Comparing antibody Fv variants against a cupin type-2 domain-containing protein

The target is a cupin type-2 domain-containing protein, whose residues carry no prefix here: MRVTRISQAEPFSPVGHEGVGPVRLQGGALTPTSDFTVALSHYLPGAEAQLAPQEAETVYVVLSGELTMSSEGTDEVLTALDSVHFTVGTLRTVTNTTTLPASMLVIRATS

The starting Fv, with heavy (H:) and light (L:) chains each numbered sequentially: VH: QITLKESGPTLVKPTQTLTLTCTFSGFSLSTEGVVVSWIRQPPGKALEWLASILNPDYTSYNPSLKSRLTVTKDTSKNQVVLTMTNMDPVDTATYYCARWLRGAFDYWGQGTLVTVSS VL: DIQMTQSPSSLSTSVGDRVTITCRASQDISGYLAWYQQKPGKAPKLLIYDASKLQSGVASRFSGSGSGTDFTFTISSLQPEDVATYFCQQGTITTFTFGQGTKLEIK

The two are predicted to dock like this:
Amino acid sequence: MRVTRISQAEPFSPVGHEGVGPVRLQGGALTPTSDFTVALSHYLPGAEAQLAPQEAETVYVVLSGELTMSSEGTDEVLTALDSVHFTVGTLRTVTNTTTLPASMLVIRATS
Amino acid sequence: QITLKESGPTLVKPTQTLTLTCTFSGFSLSTEGVVVSWIRQPPGKALEWLASILNPDYTSYNPSLKSRLTVTKDTSKNQVVLTMTNMDPVDTATYYCARWLRGAFDYWGQGTLVTVSS
Amino acid sequence: DIQMTQSPSSLSTSVGDRVTITCRASQDISGYLAWYQQKPGKAPKLLIYDASKLQSGVASRFSGSGSGTDFTFTISSLQPEDVATYFCQQGTITTFTFGQGTKLEIK
């Protein structure tokens, strides 16, 4: 059993993300995993994960606030406990178009 | 400085298999959100996307050419290889490799003209 | 598949003129459109991404606008070095598609 306390979670800086503050919850060097990783991403008002392909099968779970998910010409607004699944290679953006912060879990397959 | 360069034969006979290598520097396929793609242009005609590869092993192909195309990579050499089977004179084109990042092909190789004739 | 249709297919105009090229997508691509310049015998060069954002090192006389299905590329004042073919490209799905191109010439 390996516990990550949120106060000790390691931040990281993915390219193509503006106004986004992600931290590693599981699957980093201190918490190795075999099949998936988990990150928590904080989205400031106006924050964006720019258009990019999913490099692995990915699930987002919104925890707080409101985030707009865009993929394949479709937009979906997600709020607390809403989730979305992406197959590998799927192009997407994530935006916070509101005046309030948002947060979501990023669950990502390891391959 | 980011560069890409295509290499391979410039003349191929009908029915033969074309193999082209893209050698790139200044970035890695393991870099977040990077895609390397093959795109061709027949003389005086539109650009046509052929195939893409990204980390770890995802590939995608133009549906109209899918049965003839294979793209592979050698990450240690910063190379991507395109194989196209059963070449025909209509496949005569300049073949480019290009980097896609954040919605656009921001860096292109110089291209290589491949002529298919008997 | 997303079809990209450019208009006009060719254009001849004078130095200093405003040039406008349009691109239409067969379905909504939001703002995920790029514009490229290609000179004879050269690879395409990225000018505009995300419909309206100027690529680093590209002259400010180039601009783009639009969203959804209808997009516009503009050269505010044509220069001699702008003689080229211009292409749009959709970046919404990984089966990338390009417009057929617009050949720009000087009278």

All structures and outcomes below are computed predictions, so real binding may differ.

The first candidate is H:S60Y in CDR-H2, where the serine has no consistent contact with the target. It comes out far behind the starting design in the prediction. The Fv cannot be placed reliably on the target, so there are no contacts to explain the drop.

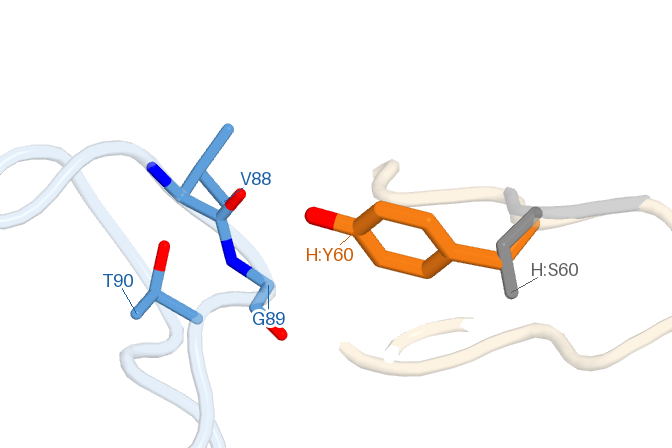
H:S60Y overlaid on the starting pose near target V88, G89 and T90, with the old side chain gray, the new one orange and target residues blue. In every panel, a dashed line is a polar contact in that particular model; the text goes by what most predictions agree on, which may be fewer bonds.

H:W100L changes the CDR-H3 tryptophan that lies against target L51, A52, P53 and L91. The prediction puts it far behind the start. No dependable binding pose emerges, plausibly because leucine is too small to cover this hydrophobic patch as the broad indole ring does.

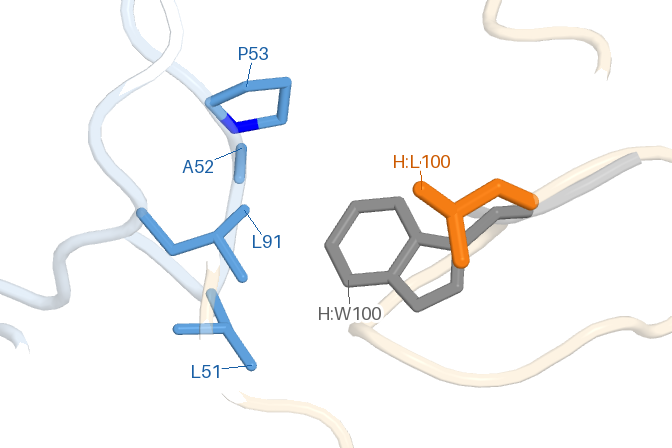
H:W100L overlaid on the starting pose, with target L51, A52, P53 and L91.

Next, H:E32K in CDR-H1 is paired with L:T92Y in CDR-L3. The glutamate grazes target V15 and E55, and the threonine grazes E72, G73 and L91. This candidate falls far behind the start. Its placement is uncertain, and either the charge reversal or the bulky ring could be responsible.

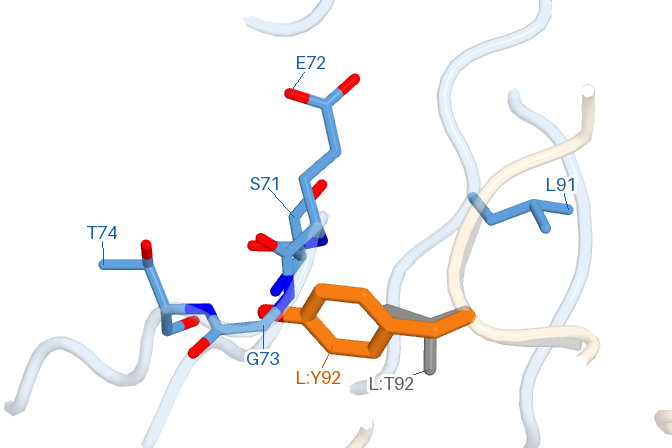
L:T92Y overlaid on the starting pose, near target E72, G73 and L91.

H:P56S replaces a CDR-H2 proline that only brushes target E55 and S111. It comes out ahead in the prediction and becomes the running best. The serine settles against E55, with hydrogen bonds involving the backbones as well as the side chains. The likely reason is that serine offers a backbone NH and a hydroxyl, both good donors for a carboxylate and both absent from proline.

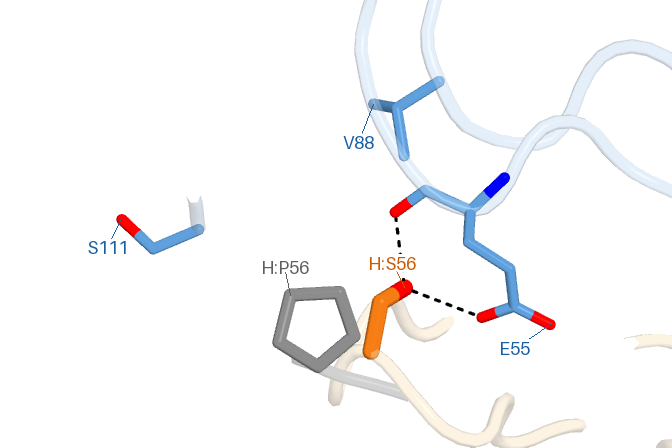
H:P56S with target E55, V88 and S111.

H:S56K and L:T92N together replace that hydrogen-bonding serine and the threonine at the edge of target E72, G73 and L91. The pair lands behind the running best. H:K56 still rests on E55 but makes no hydrogen bonds to it, while L:N92 contacts E72 and hydrogen-bonds to the G73 backbone. The loss at E55 may outweigh the light-chain gain, though this candidate cannot separate them.

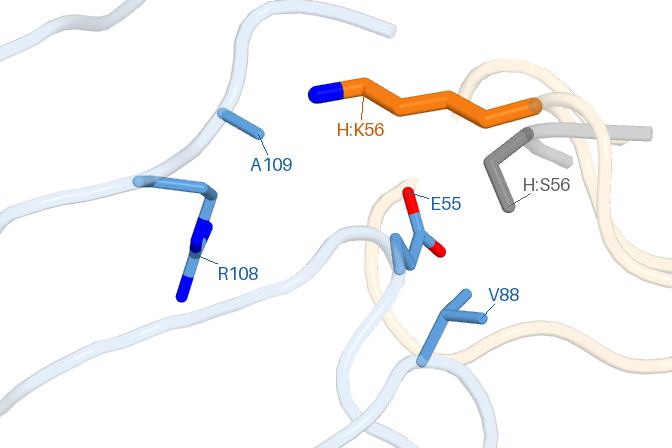
H:S56K with target E55, V88, R108 and A109.

Another candidate combines H:Y58Q in CDR-H2 with L:S30Q in CDR-L1. The tyrosine covers target V88 and G89, whereas the serine hardly reaches G73. In the prediction, this one comes out behind. H:Q58 keeps V88 but loses G89, and L:Q30 meets G73 and hydrogen-bonds to D75. The new polar contact probably does not repay the lost aromatic packing.

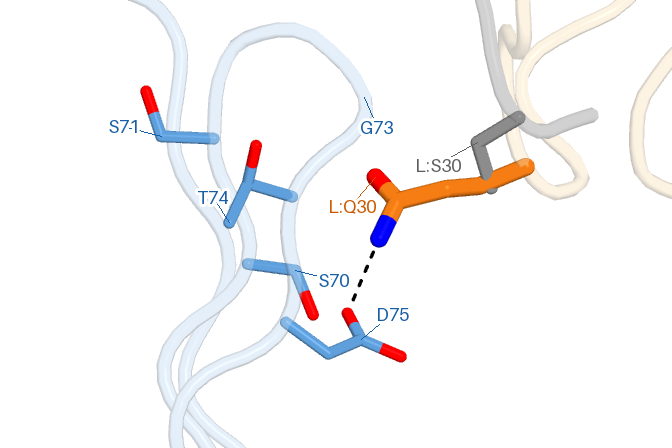
L:S30Q with target S70, S71, G73, T74 and D75.

H:T31S and H:R102L alter a CDR-H1 threonine resting on target V15 and a CDR-H3 arginine that lies against Q50 and hydrogen-bonds to it. The result is about level with the running best, and neither edit is kept. H:S31 has no lasting contact, and H:L102 touches Q50 without the hydrogen bond. Unless opposing effects cancel, neither lost interaction seems to matter much.

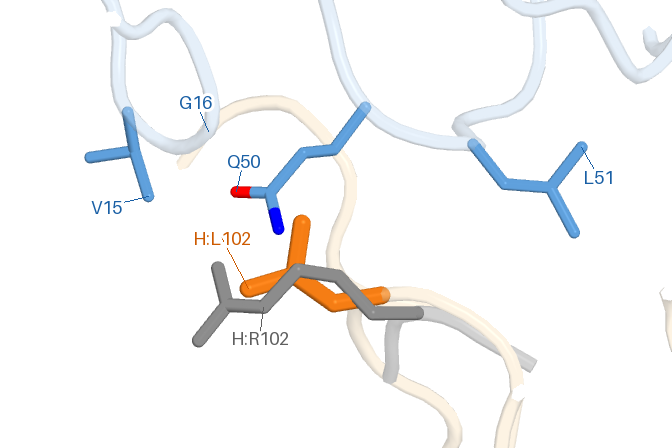
H:R102L with target V15, G16, Q50 and L51.

H:E32G comes with L:T92F. In the running best, H:E32 sits against target E55 and forms a salt bridge with R108, while L:T92 still skims E72, G73 and L91. The candidate trails by a wide margin. It has no trustworthy pose, and the lost salt bridge, a looser loop or crowding by phenylalanine could each contribute.

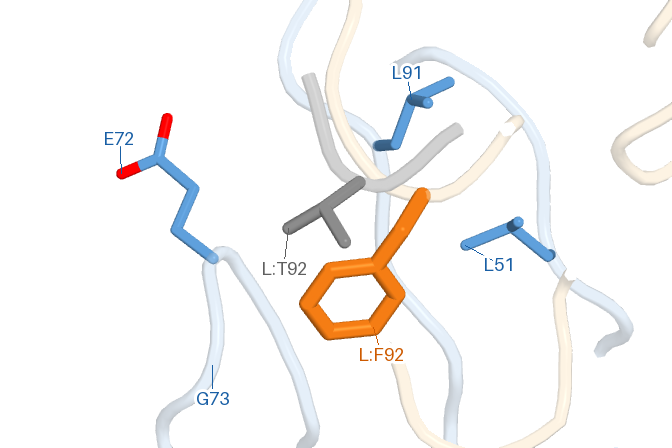
L:T92F with target L51, E72, G73 and L91.

H:W100M is also tried with L:T92F, replacing the tryptophan over target L51, P53 and L91 along with the same lightly engaged threonine. The prediction leaves this pair far behind. No clear binding mode is found. A flexible methionine may be a poor substitute for the flat ring, but L:T92F could share the blame.

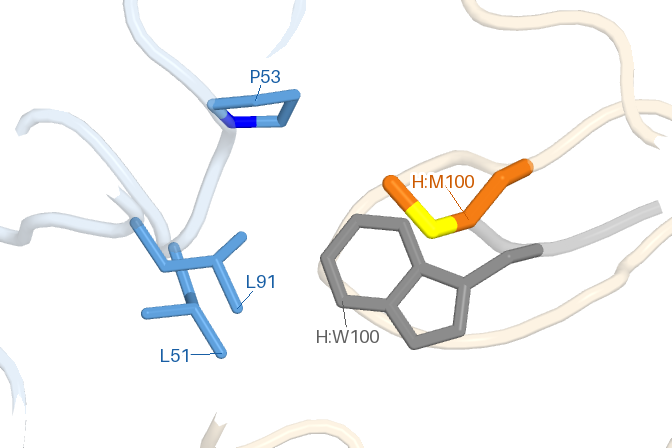
H:W100M with target L51, P53 and L91.

H:S60Y now appears alongside L:G31K in CDR-L1, at positions where neither old residue holds a steady contact. Together they come out ahead, and both join H:P56S in the running best. H:Y60 lies on target G89 and hydrogen-bonds to its backbone, and L:K31 forms a salt bridge with E48. Glycine leaves its backbone accessible to a ring, and lysine has the reach and charge to suit a glutamate. Since H:S60Y alone falls far behind on the starting design, its effect apparently depends on H:S56, L:K31 or both.

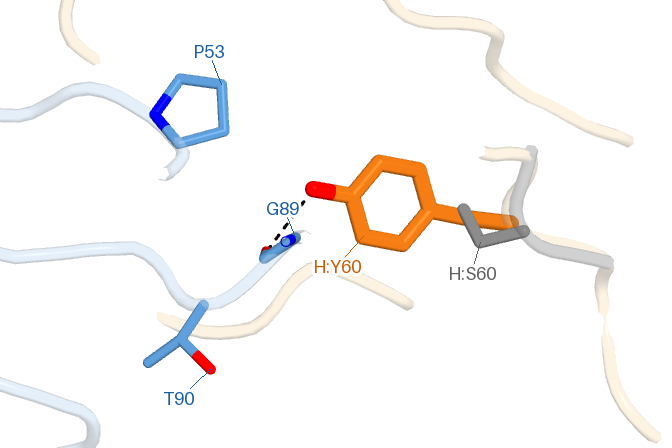
H:S60Y with target P53, G89 and T90.

H:W100L is then made on this running best, where the tryptophan spans target L51, A52, P53 and L91. It finishes far behind in the prediction. The leucine makes no stable contact, H:S56 loses a hydrogen bond to E55, H:Y60 picks up P53, and L:D50 comes close to the like-charged E48. These scattered changes suggest that the tryptophan helps position the whole Fv.

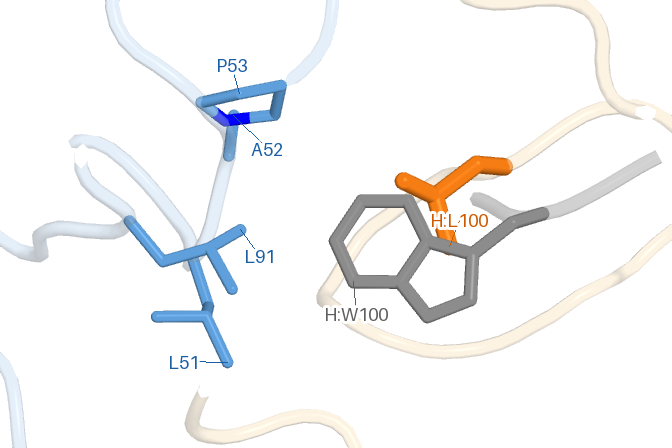
H:W100L with target L51, A52, P53 and L91.

H:E32K and H:S56P change the glutamate, now resting on target P14, and the serine bonded to E55. This combination ends up far behind the running best. The modelled complex is too uncertain for contacts to be read. Proline removes the donors that E55 uses, and lysine might be repelled by target R108, but their shares are unknown.

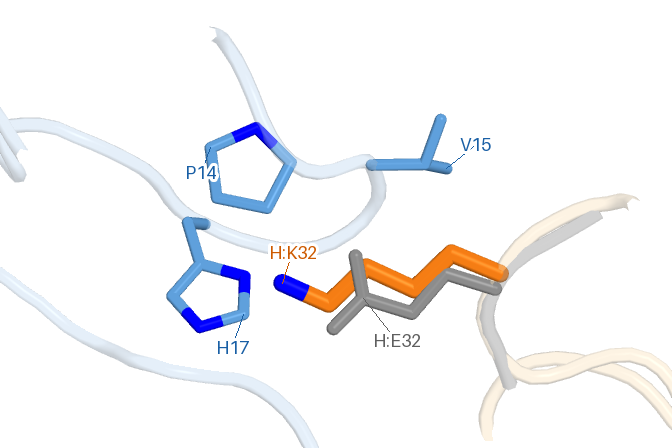
H:E32K overlaid on the earlier design's pose, near target P14, V15 and H17.

H:S56K alone replaces the serine that hydrogen-bonds to the side chain and backbone of target E55. The prediction places it far behind. The lysine bonds to the T110 backbone instead, and neighbouring H:N55 loses its backbone hydrogen bond to E55. H:E32 regains the R108 salt bridge and the H:G33 backbone bonds to E55, evidently without compensating. A long side chain probably keeps this loop from fitting closely around E55, despite the complementary charge.

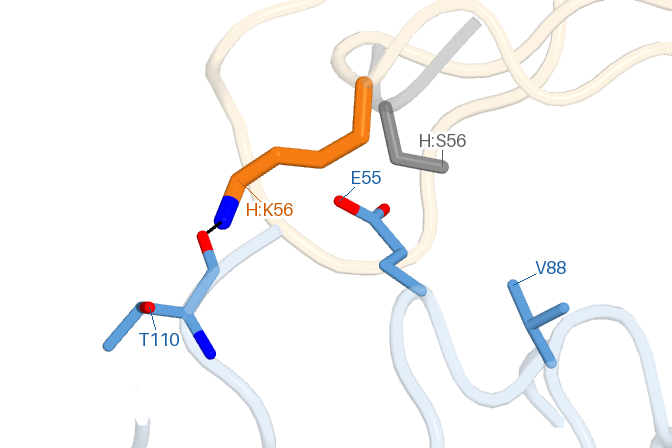
H:S56K with target E55, V88 and T110.

H:V35L in CDR-H1 is combined with L:T95P in CDR-L3. The valine touches target P53, and the threonine has no regular target contact. This candidate comes out far ahead in the prediction, and both edits enter the running best. H:L35 stays on P53 and L:P95 stays off the target, but L:F96 now packs against L91. At E55, the H:G33 backbone gains a hydrogen bond, while H:N55 and H:S56 lose their backbone-mediated ones. Leucine may fill the space beside P53 better, and proline may shape the loop to present L:F96, though neither edit can be credited separately.

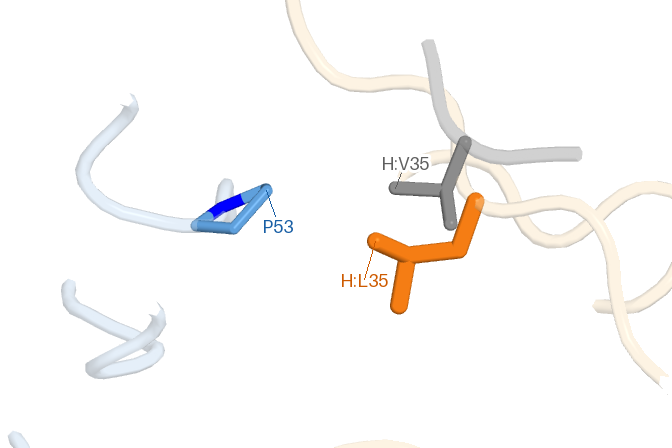
H:V35L with target P53.

H:L54F and H:Y60R both sit in CDR-H2, where the leucine contacts target P53 and E55 and the tyrosine lies on G89 and bonds to its backbone. They come out behind the running best. H:F54 keeps P53 but trades E55 for V88 and G89, and H:R60 gives up G89 for a salt bridge with E72. The new contacts appear to be worth less than those they replace.

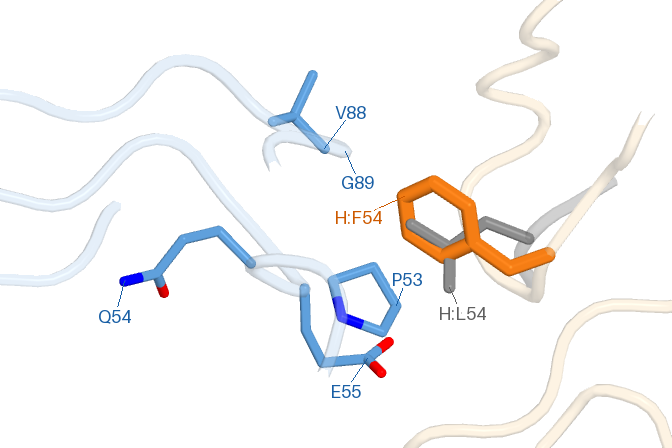
H:L54F with target P53, Q54, E55, V88 and G89.

The overall best carries H:V35L, H:P56S, H:S60Y, L:G31K and L:T95P. It comes out far ahead of the start in the prediction, with a confidently modelled interface.

Its sequence is: VH: QITLKESGPTLVKPTQTLTLTCTFSGFSLSTEGVLVSWIRQPPGKALEWLASILNSDYTYYNPSLKSRLTVTKDTSKNQVVLTMTNMDPVDTATYYCARWLRGAFDYWGQGTLVTVSS VL: DIQMTQSPSSLSTSVGDRVTITCRASQDISKYLAWYQQKPGKAPKLLIYDASKLQSGVASRFSGSGSGTDFTFTISSLQPEDVATYFCQQGTITPFTFGQGTKLEIK

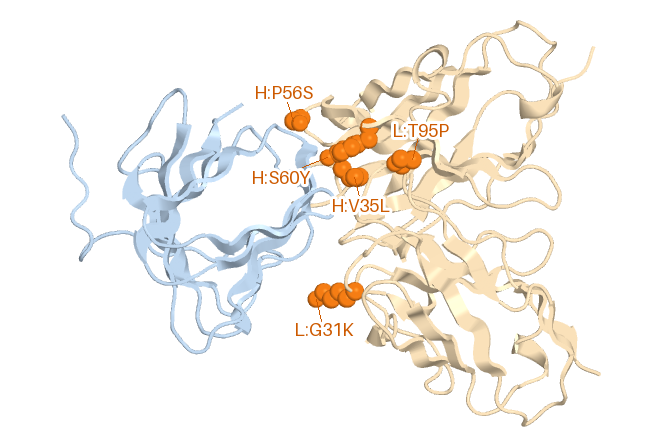
The whole final complex, with the target pale blue, the binder pale orange and side chains that differ from the start as orange spheres.

Against this target, the predictions favor thorough hydrophobic coverage of L51, A52, P53 and L91. That means tryptophan at H:100, supported by aliphatic H:L35 and H:L54 on P53, aromatic L:Y32 on L51 and T93, and L:F96 on L91, perhaps helped by L:P95. Target E55 suits close hydrogen-bond donors such as the H:G33 backbone, with a small polar serine preferred at H:56. Around this core, the favored design has tyrosines at H:58 and H:60 over the V88 and G89 stretch, L:I93 against E72, and a positive L:K31 opposite E48. The support for H:Y60 and L:K31 applies to them as a pair.

The predictions argue against shrinking H:W100 or putting proline or lysine at H:56. Replacing H:E32, H:L54, H:Y58 or H:Y60, or placing an aromatic ring at L:92, also looks risky, although that evidence comes only from paired edits.